Side chains at the interface between a minibinder and a nicotinamide-nucleotide amidohydrolase family protein

The starting design was a 64-residue minibinder that lay with its first helix against a helical patch of the target and its third strand paired with a target strand. The target was a nicotinamide-nucleotide amidohydrolase family protein from Mycobacteriales, possibly a single domain of it. All structures and changes in binding described here were computed, and none was measured.

Target sequence: MDDPLLTDDARGLVADLTVRKQSVATAESLTGGLLAATIAGVAGASEVLRGGLITYTENTKVALAGVAPQILAEVGPVAAPTARALAVGARERCVATWGVGLTGVAGPEPHGGHAVGTVFMALAGPGEYGATEVVELQFSGTRWDIRIAAVRESISKLRALVAAA

Starting binder sequence: ELSEVDRQIIALWLEFKRERRRRGDDGDDLRYVRRIRDGDEEFEVEVFRDPRAGTIIRIRNIRN

Predicted starting complex, target first:
């Protein structure tokens, strides 16, 4: 049986990182580990995936990813600065080249003044001072649709950044 | 305590959000660019709206 999460984009990401001898780690809230699981499903992923943090609560964003409590106090768990801190935290804690941070509202209820489908996706480049990008996205559909769209968009965007680096 | 980079990113993002809300559709071409210094490092932070992707924050180290 084929892996239902597996896509050509995920295969391409693993191939691109492998050629460059680079690695990735994730810090995921709303996606609950789906991004890491999608990458892990690719043959050869053990060469590039360093790990993933499931930072599902504010406390675990602090404890696992090292998000400063003051960021959460100022802007909350669903915000661009929080997503950035998650990506940076994943990269640093897992000792990876790239970090990906995902936080948002999968539904069915809005959260923290954000509509269902709002997702902040952050990508942190290589090194302590590497380039960081955060994208605020709006997805639609069911909770599953939103979570899987966030995963797929993260892989697509990371591939683009890896290729441009 | 927050790093200087984190503090300024929060401030800039909140300012961008407030101005976007104030302008509505007229804010689609709003773009903030700031240089941020943290110790010996200098960063360029851009905050803007991409019609397809939504709000983007881009941070680059500009120390060469």
């Amino acid at each position: 049986m084929d892996d239902p999460l597996l896509t050509d984009d995920a295969r391409g990401l693993v191939a691109d990182l492998t050629v460059r001898k680079q690695s990735v780690a994730t810090a995921e809230s709303l996606t609950g580990g789906l991004l890491a699981a999608t990458i892990a499903g690719v043959a050869g992923a053990s060469e590039v995936l360093r790990g993933g943090l499931i930072t599902y609560t504010e406390n675990t964003k602090v404890a696992l990813a090292g998000v400063a409590p003051q960021i959460l106090a100022e802007v909350g768990p669903v915000a661009a600065p929080t997503a950035r801190a998650l990506a940076v935290g994943a990269r640093e804690r897992c000792v990876a080249t790239w970090g990906v941070g995902l936080t948002g509202v999968a539904g069915p209820e809005p959260h923290g003044g954000h509509a269902v489908g709002t997702v902040f996706m952050a990508l942190a480049g290589p090194g302590e001072y590497g380039a960081t990008e955060v994208v605020e996205l709006q997805f639609s559909g069911t909770r599953w649709d939103i979570r899987i769209a966030a995963v797929r968009e993260s892989i697509s965007k990371l591939r683009a950044l890896v290729a441009a680096a | 305590e927050l790093s200087e980079v984190d503090r300024q990113i929060i401030a800039l993002w909140l300012e961008f959000k407030r101005e976007r809300r104030r302008r509505g559709d007229d804010g689609d071409d709003l773009r903030y660019v700031r240089r941020i210094r943290d110790g010996d490092e200098e960063f360029e932070v851009e905050v803007f709206r991409d019609p397809r992707a939504g709000t983007i924050i881009r941070i680059r180290n500009i120390r060469n």

Below, residues numbered up to 64 belong to the binder, and all higher numbers belong to the target. On the binder's helix, Asp6 formed a salt bridge with the target's Arg84, while Ile9, Ile10, Trp13 and Leu14 covered the surface around Ile71, Val75, Pro81 and Arg84. On its third strand, Thr55, Ile57 and Ile59 made backbone hydrogen bonds to the target's Glu136, Val134 and Thr132. Each trial was built on, and compared with, the best design so far, called the reference, which was initially the starting design.

Trial 1 changed Glu41 to Arg and Thr55 to Val. Glu41, on the second strand, had grazed the target's Tyr129, and Thr55 had bonded to Glu136 through both backbone and side chain. The variant was predicted to bind about as well, and the reference stayed. In a shifted pose, Arg41 lay against Tyr129 and Val55 kept only the backbone bond, suggesting that the threonine hydroxyl was dispensable.

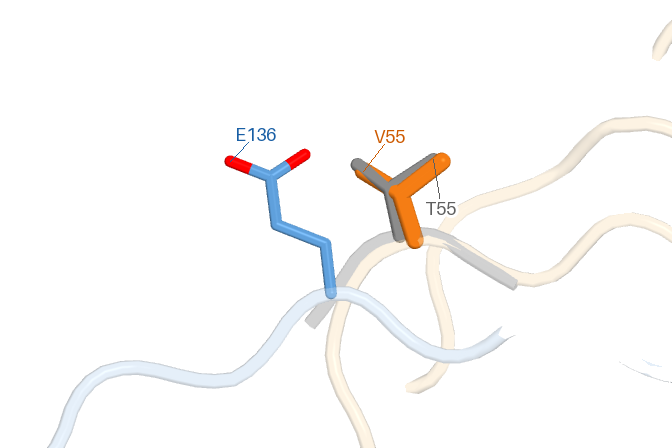
Thr55 to Val beside Glu136, with the old side chain in gray, the new one in orange and target residues in blue. Each close-up shows one of several predicted models, with close polar atoms joined by dashes; the text counts only contacts that most of the models share.

Trial 2 combined Ile9 to Lys with Ile59 to Met. Both isoleucines had rested against the target's Arg84, and Ile59 also against Thr132. Predicted binding was far worse, and no reliable pose emerged. A lysine beside Arg84 might have been repelled, but its effect could not be separated from the methionine's.

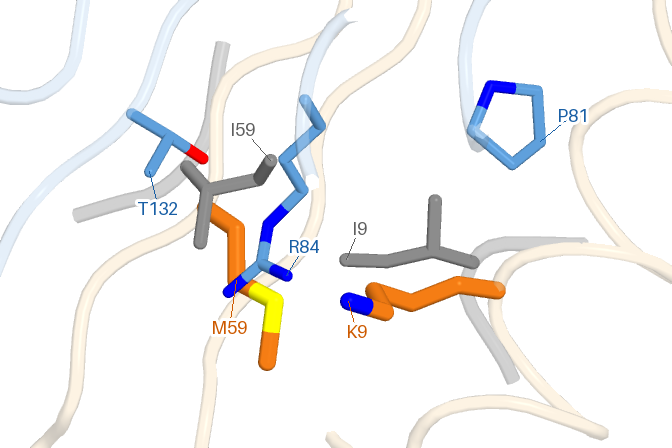
Ile9 to Lys and Ile59 to Met, with the target's Pro81, Arg84 and Thr132.

In trial 3, Asp6 to Met replaced the salt-bridge partner of Arg84, and Ala53 to Gly altered a loop residue that skimmed the target's Val135, Glu136 and Leu137. This design was predicted to bind far worse. Met6 settled against Ile71, Pro81 and Arg84, while Ile59 lost touch with Arg84. Nonpolar contact may have been a poor substitute for the charge pair, though glycine could also have loosened the loop.

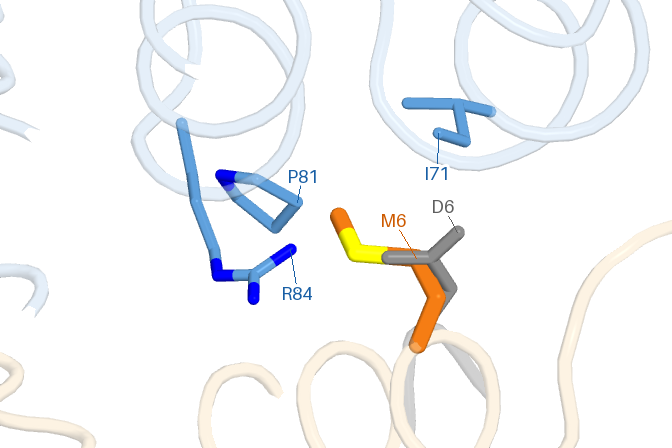
Asp6 to Met, with the target's Ile71, Pro81 and Arg84.

Trial 4 introduced Ile10 to Arg and Ile56 to Leu. Ile10 had contacted the target's Ile71 and Pro81, and Ile56 had contacted Glu133 and Val135. The pair was predicted to bind far worse. Arg10 gained a salt bridge with Glu74 but left Ile71, and Leu56 retained only Val135. A long, charged side chain probably suited the nonpolar patch poorly.

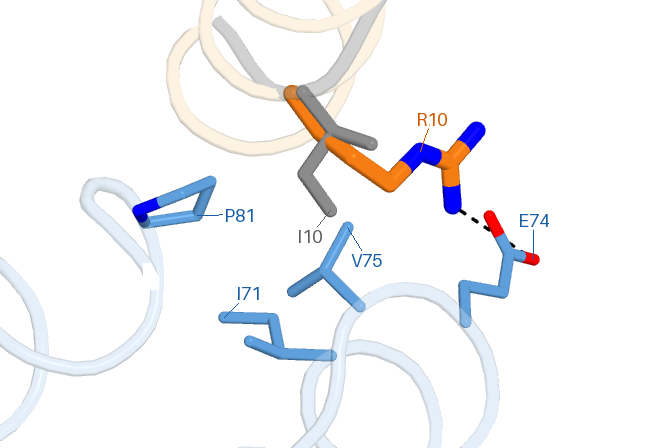
Ile10 to Arg, with the target's Ile71, Glu74, Val75 and Pro81.

Trial 5 paired Ile10 to Val, at the same Ile71 and Pro81 contact, with Glu41 to Phe at the fringe near Tyr129. Predicted binding was essentially unchanged, so neither was kept. Val10 touched Glu74 and Pro81, and Phe41 leaned on Tyr129. Since valine also gave up Ile71, position 10 seemed to depend more on nonpolar character than on that particular contact.

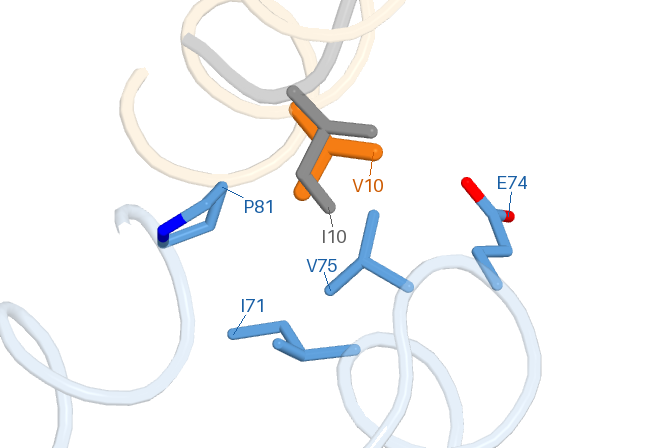
Ile10 to Val, with the target's Ile71, Glu74, Val75 and Pro81.

The mutations in trial 6 were Trp13 to Arg and Ile59 to Leu. The tryptophan had nestled among the target's Val75, Ala79, Ala80, Pro81 and Phe120, and Ile59 had spanned Arg84 and Thr132. The variant was predicted to bind worse. Arg13 traded the hydrophobic site for a salt bridge with Glu136, Leu59 kept only Thr132, and Ile9 and Ile10 each lost packing. The new charge pairing apparently could not repay these losses.

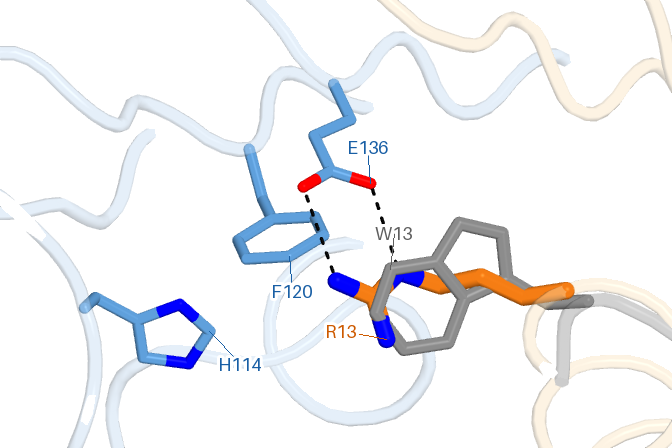
Trp13 to Arg, with the old binder overlaid on the new pose and the target's His114, Phe120 and Glu136 drawn.

Trial 7 changed Arg60 to Ile and Asn61 to Ile at the end of the third strand, where the former brushed the target's Ala131 and the latter met Tyr129. The model predicted worse binding. Neither isoleucine found a lasting contact, the pose shifted, and Ile56 and Ile57 lost their packing on Val135 and Ala80. The altered strand end may have disturbed the seating of the whole strand.

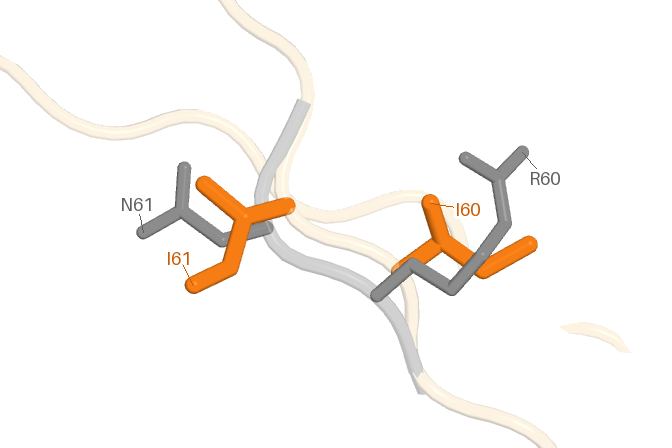
Arg60 to Ile and Asn61 to Ile, with the old binder overlaid on the new pose and no target residue near enough to draw.

In trial 8, Ile56 to Met was joined by Asn61 to Ser, affecting contacts with the target's Glu133 and Val135 and with Tyr129, respectively. No appreciable change in binding was predicted, and the reference stood. Met56 held Val135, whereas Ser61 only skimmed Tyr129 and Gly130. Close packing on the tyrosine therefore appeared unnecessary.

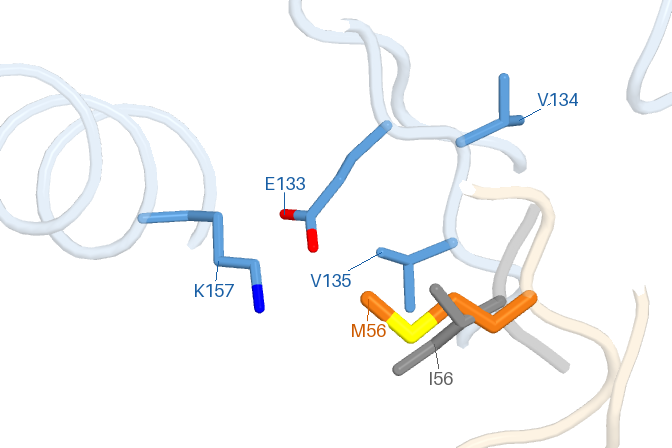
Ile56 to Met, with the target's Glu133, Val134, Val135 and Lys157.

Trial 9 made Glu1 to Gln, at a terminus just reaching the target's Gln70, and Leu14 to Tyr, at a helix position resting on Val75. The result was predicted to bind worse. Gln1 had no stable partner. Tyr14 kept Val75 and added a hydrogen bond to the Glu74 backbone, while Ile59 lost Arg84. These contacts did not clearly explain the decline.

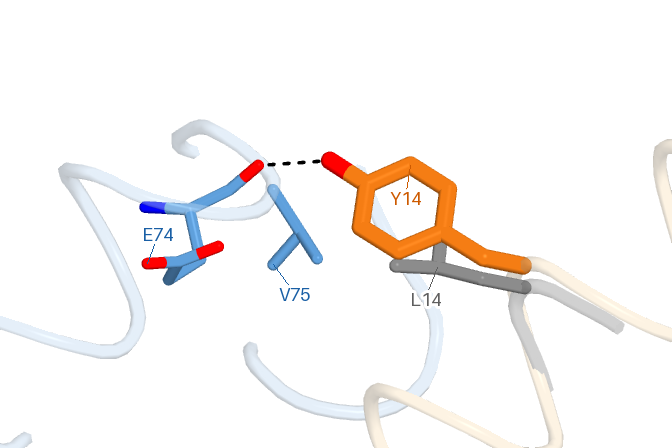
Leu14 to Tyr, with the target's Glu74 and Val75.

Trial 10 combined Asp6 to Ser, removing the charge paired with Arg84, and Phe43 to Tyr, on the second strand and without steady target contact. Predicted binding stayed level, and neither mutation was retained. The binder adopted a different pose, with Ser6 hydrogen-bonded to the target's Ser156 and Lys157 and Tyr43 still unengaged. The tie thus said little about whether the original pose could spare its salt bridge.

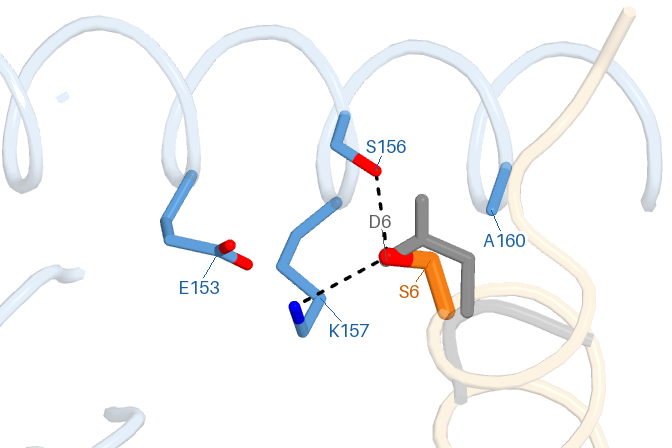
Asp6 to Ser, with the old binder overlaid on the new pose and the target's Glu153, Ser156, Lys157 and Ala160 drawn.

Trial 11 tested Asp6 to Asn with Ile56 to Ser, replacing the partner of Arg84 and the residue lying over Glu133 and Val135. This variant was predicted to bind worse. In a different pose, Asn6 bonded to the target's Glu153, Ser156 and Lys157, and Ser56 scarcely reached Val134. Even a similarly shaped amide did not stay at Arg84, hinting that the charge helped to position the helix.

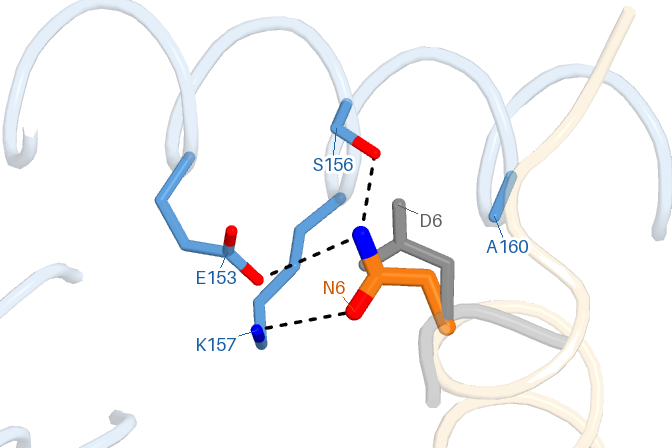
Asp6 to Asn, with the old binder overlaid on the new pose and the target's Glu153, Ser156, Lys157 and Ala160 drawn.

Trial 12 brought together Asp6 to Ser and Thr55 to Met, at the residues bonded to Arg84 and Glu136. Binding was predicted to be worse. Ser6 again went to the target's Ser156 and Lys157, and the backbone of Met55 paired with Val134 instead of Glu136. With the strand pairing rearranged, the methionine could not be judged in the original site.

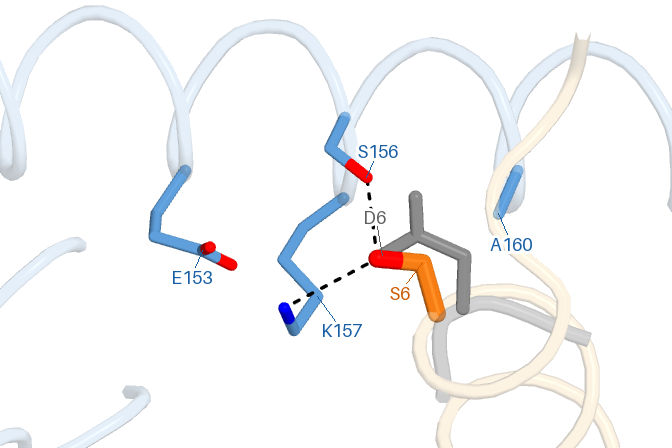
Asp6 to Ser, with the old binder overlaid on the new pose and the target's Glu153, Ser156, Lys157 and Ala160 drawn.

In trial 13, the same contacts with Arg84 and Glu136 were probed by Asp6 to Tyr and Thr55 to Asn. The design was predicted to bind far worse and could not be placed with confidence. Loss of the salt bridge and asparagine's low preference for strands were both plausible causes.

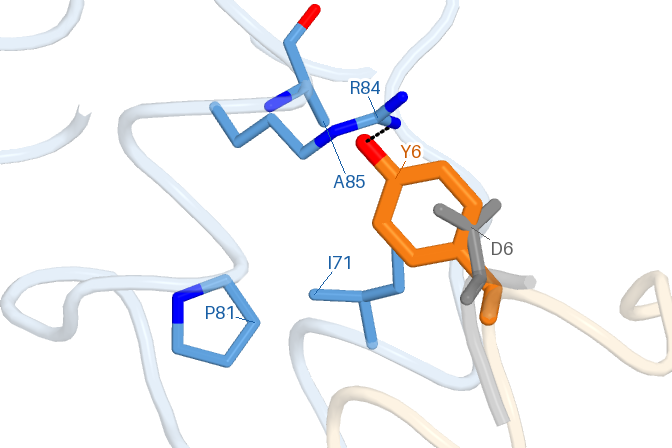
Asp6 to Tyr, with the target's Ile71, Pro81, Arg84 and Ala85.

Trial 14 changed Leu2 to Gln and Asp6 to Gln. Leu2, in the loop before the helix, had sat against the target's Gln70 and Ile71, and Asp6 had paired with Arg84. Far worse binding was predicted. The binder moved to another pose, where Gln2 bonded to Ser156 and Gln6 to Glu153 and Lys157. Removing a nonpolar contact and a charge pair together probably unseated this end of the helix.

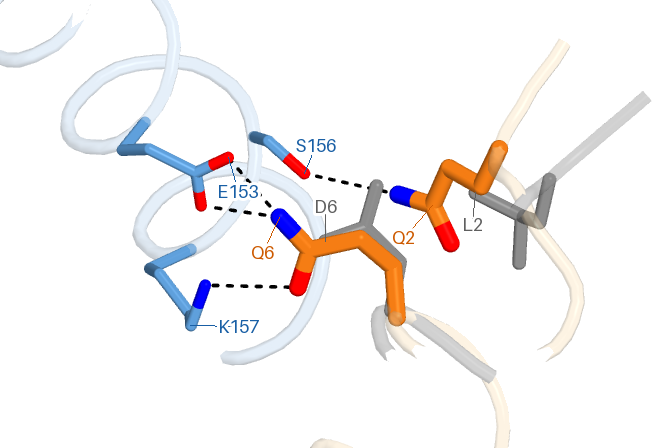
Leu2 to Gln and Asp6 to Gln, with the old binder overlaid on the new pose and the target's Glu153, Ser156 and Lys157 drawn.

Trial 15 paired Phe43 to Tyr, at a position with no regular target partner, and Ile59 to Arg, beside Arg84 and Thr132. The variant was predicted to bind far worse. Tyr43 remained unengaged. Arg59 kept the backbone bond to Thr132 and added a hydrogen bond to the Gly130 backbone, but brought its positive charge close to the target's Arg84, making repulsion a likely cause.

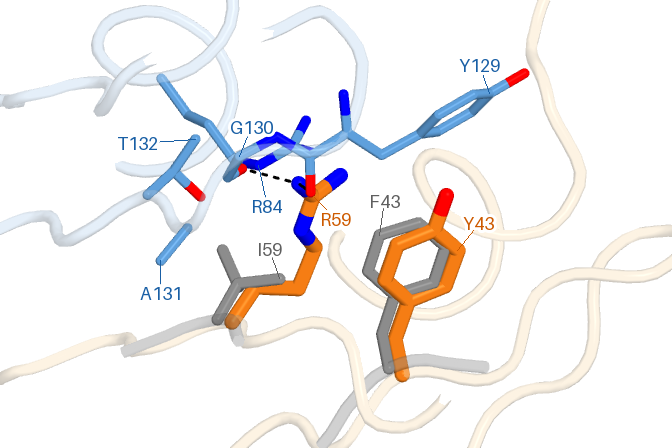
Ile59 to Arg and Phe43 to Tyr, with the target's Arg84, Tyr129, Gly130, Ala131 and Thr132.

Trial 16 consisted of Glu1 to Asp, at the faint Gln70 contact, and Ile56 to Met, over Glu133 and Val135. It was predicted to bind much like the reference, which remained in place. Asp1 still grazed Gln70 and Met56 again held Val135, supporting the view that position 56 tolerated a flexible nonpolar side chain.

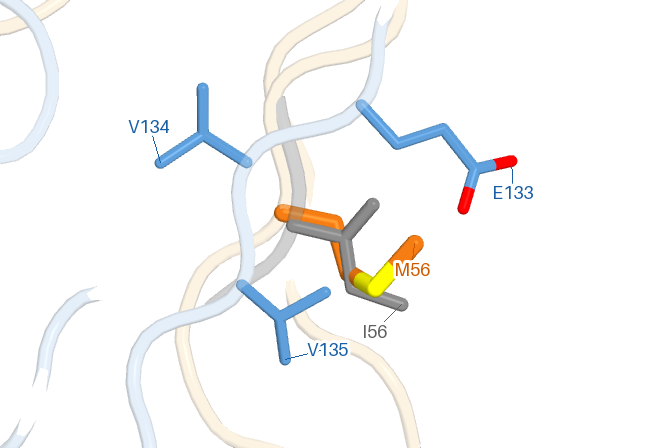
Ile56 to Met, with the target's Glu133, Val134 and Val135.

Trial 17 introduced Asp6 to Tyr and Arg58 to Lys. These residues had formed salt bridges with the target's Arg84 and Glu133, and Arg58 had also lain near the like-charged Lys157. Together the mutations were predicted to bind far worse. Tyr6 covered Ile71, Pro81 and Arg84 and bonded to the backbone of Pro81 and Ala85, while Lys58 merely leaned on Glu133. The added contacts seemed unable to replace the lost charge pairs.

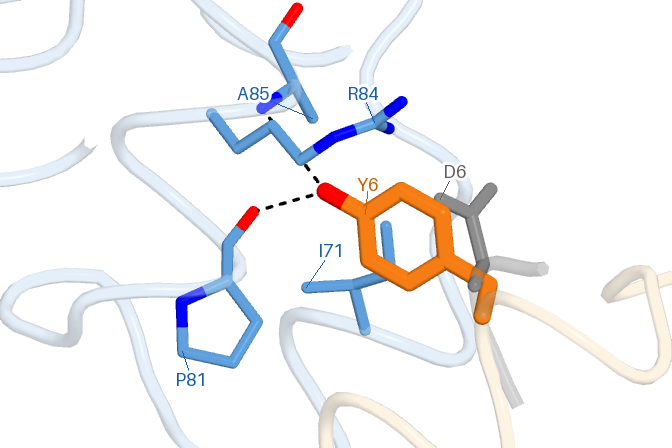
Asp6 to Tyr, with the target's Ile71, Pro81, Arg84 and Ala85.

Trial 18 combined Glu41 to Arg, near Tyr129, with Gly54 to Arg, at the start of the third strand and only just in reach of Glu136. This design was predicted to bind far better and became the reference. Arg41 only grazed the target's Glu128. Arg54 lay against Glu136 and added a backbone hydrogen bond to it, and the binder's Arg20 gained a salt bridge with the same glutamate, although Ile56 and Ile57 lost some packing. Extended strand pairing and positive charge near Glu136 were the likeliest explanation. Arg41 had brought no gain alongside Val55 in trial 1, but neither arginine was tested alone.

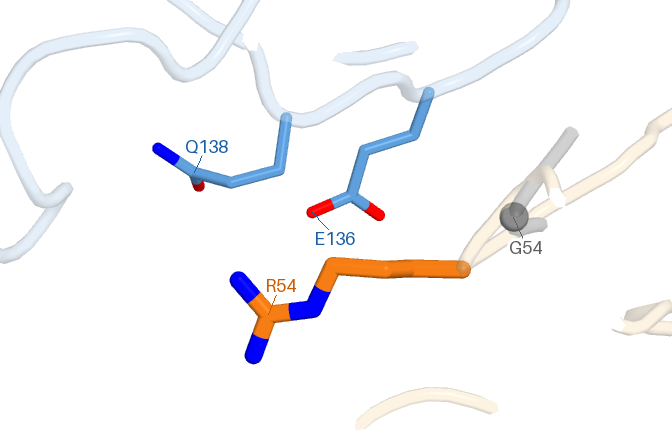
Gly54 to Arg, with the target's Glu136 and Gln138.

Trial 19 added Val5 to Leu and Thr55 to Met to the design carrying Arg41 and Arg54. Val5, on the helix, had brushed Arg84, and Thr55 still bonded to Glu136 through backbone and side chain. The variant was predicted to bind better, and both mutations were kept. Leu5 remained marginal and Met55 kept only the backbone bond, while Ile9 gained Pro81 and Leu14 lost Val75. The contacts offered no clear explanation, though leucine's greater preference for helices may have helped.

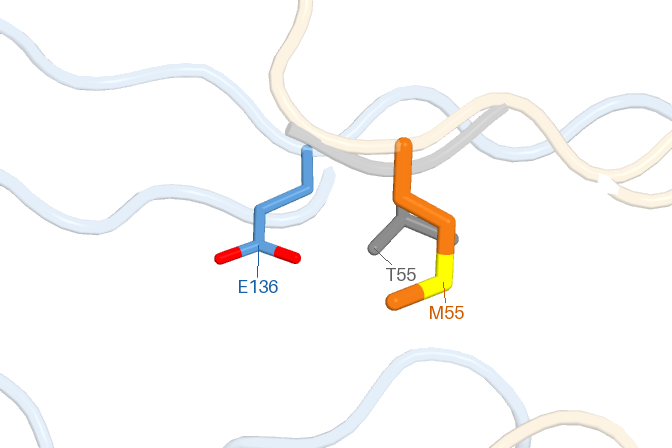
Thr55 to Met, with the target's Glu136.

The best design overall was that of trial 19, carrying Val5 to Leu, Glu41 to Arg, Gly54 to Arg and Thr55 to Met. It was predicted to bind far better than the starting design, with a confidently modelled interface. In that model, Arg20 and Arg54 both formed salt bridges with the target's Glu136, Arg52 paired with Glu153, and Arg41 rested on Tyr129.

Final binder sequence: ELSELDRQIIALWLEFKRERRRRGDDGDDLRYVRRIRDGDREFEVEVFRDPRARMIIRIRNIRN

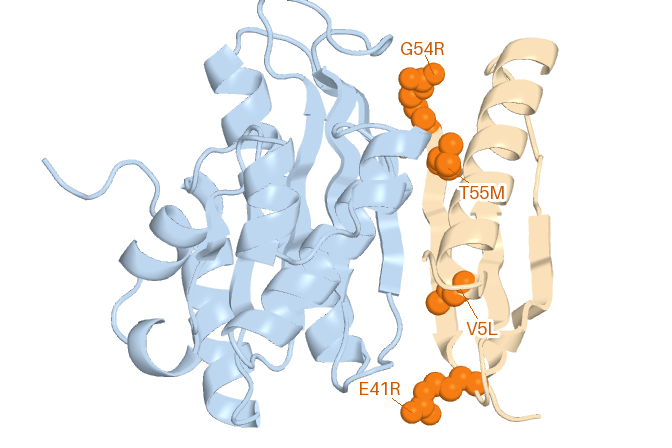
The whole final complex, with the target in pale blue, the binder in pale orange and side chains that differ from the start as orange spheres.

Because mutations came in pairs, the preferences of individual positions remained inferences. On the target's helical patch, the predictions favored an acidic residue at binder position 6 facing Arg84, nonpolar residues at 2, 9 and 10, and tryptophan at 13 among Val75, Ala80, Pro81 and Phe120. Along the target's strand, they favored backbone pairing from Thr132 to Glu136, with isoleucine at 59, arginine at 58 opposite Glu133, and arginine at 54 beside Glu136. Positions 41, 55 and 56 accepted some variety. The predictions disfavored placing positive charge next to Arg84, giving up the Asp6 salt bridge for bulkier packing, and exchanging the helix's hydrophobic contacts for new salt bridges.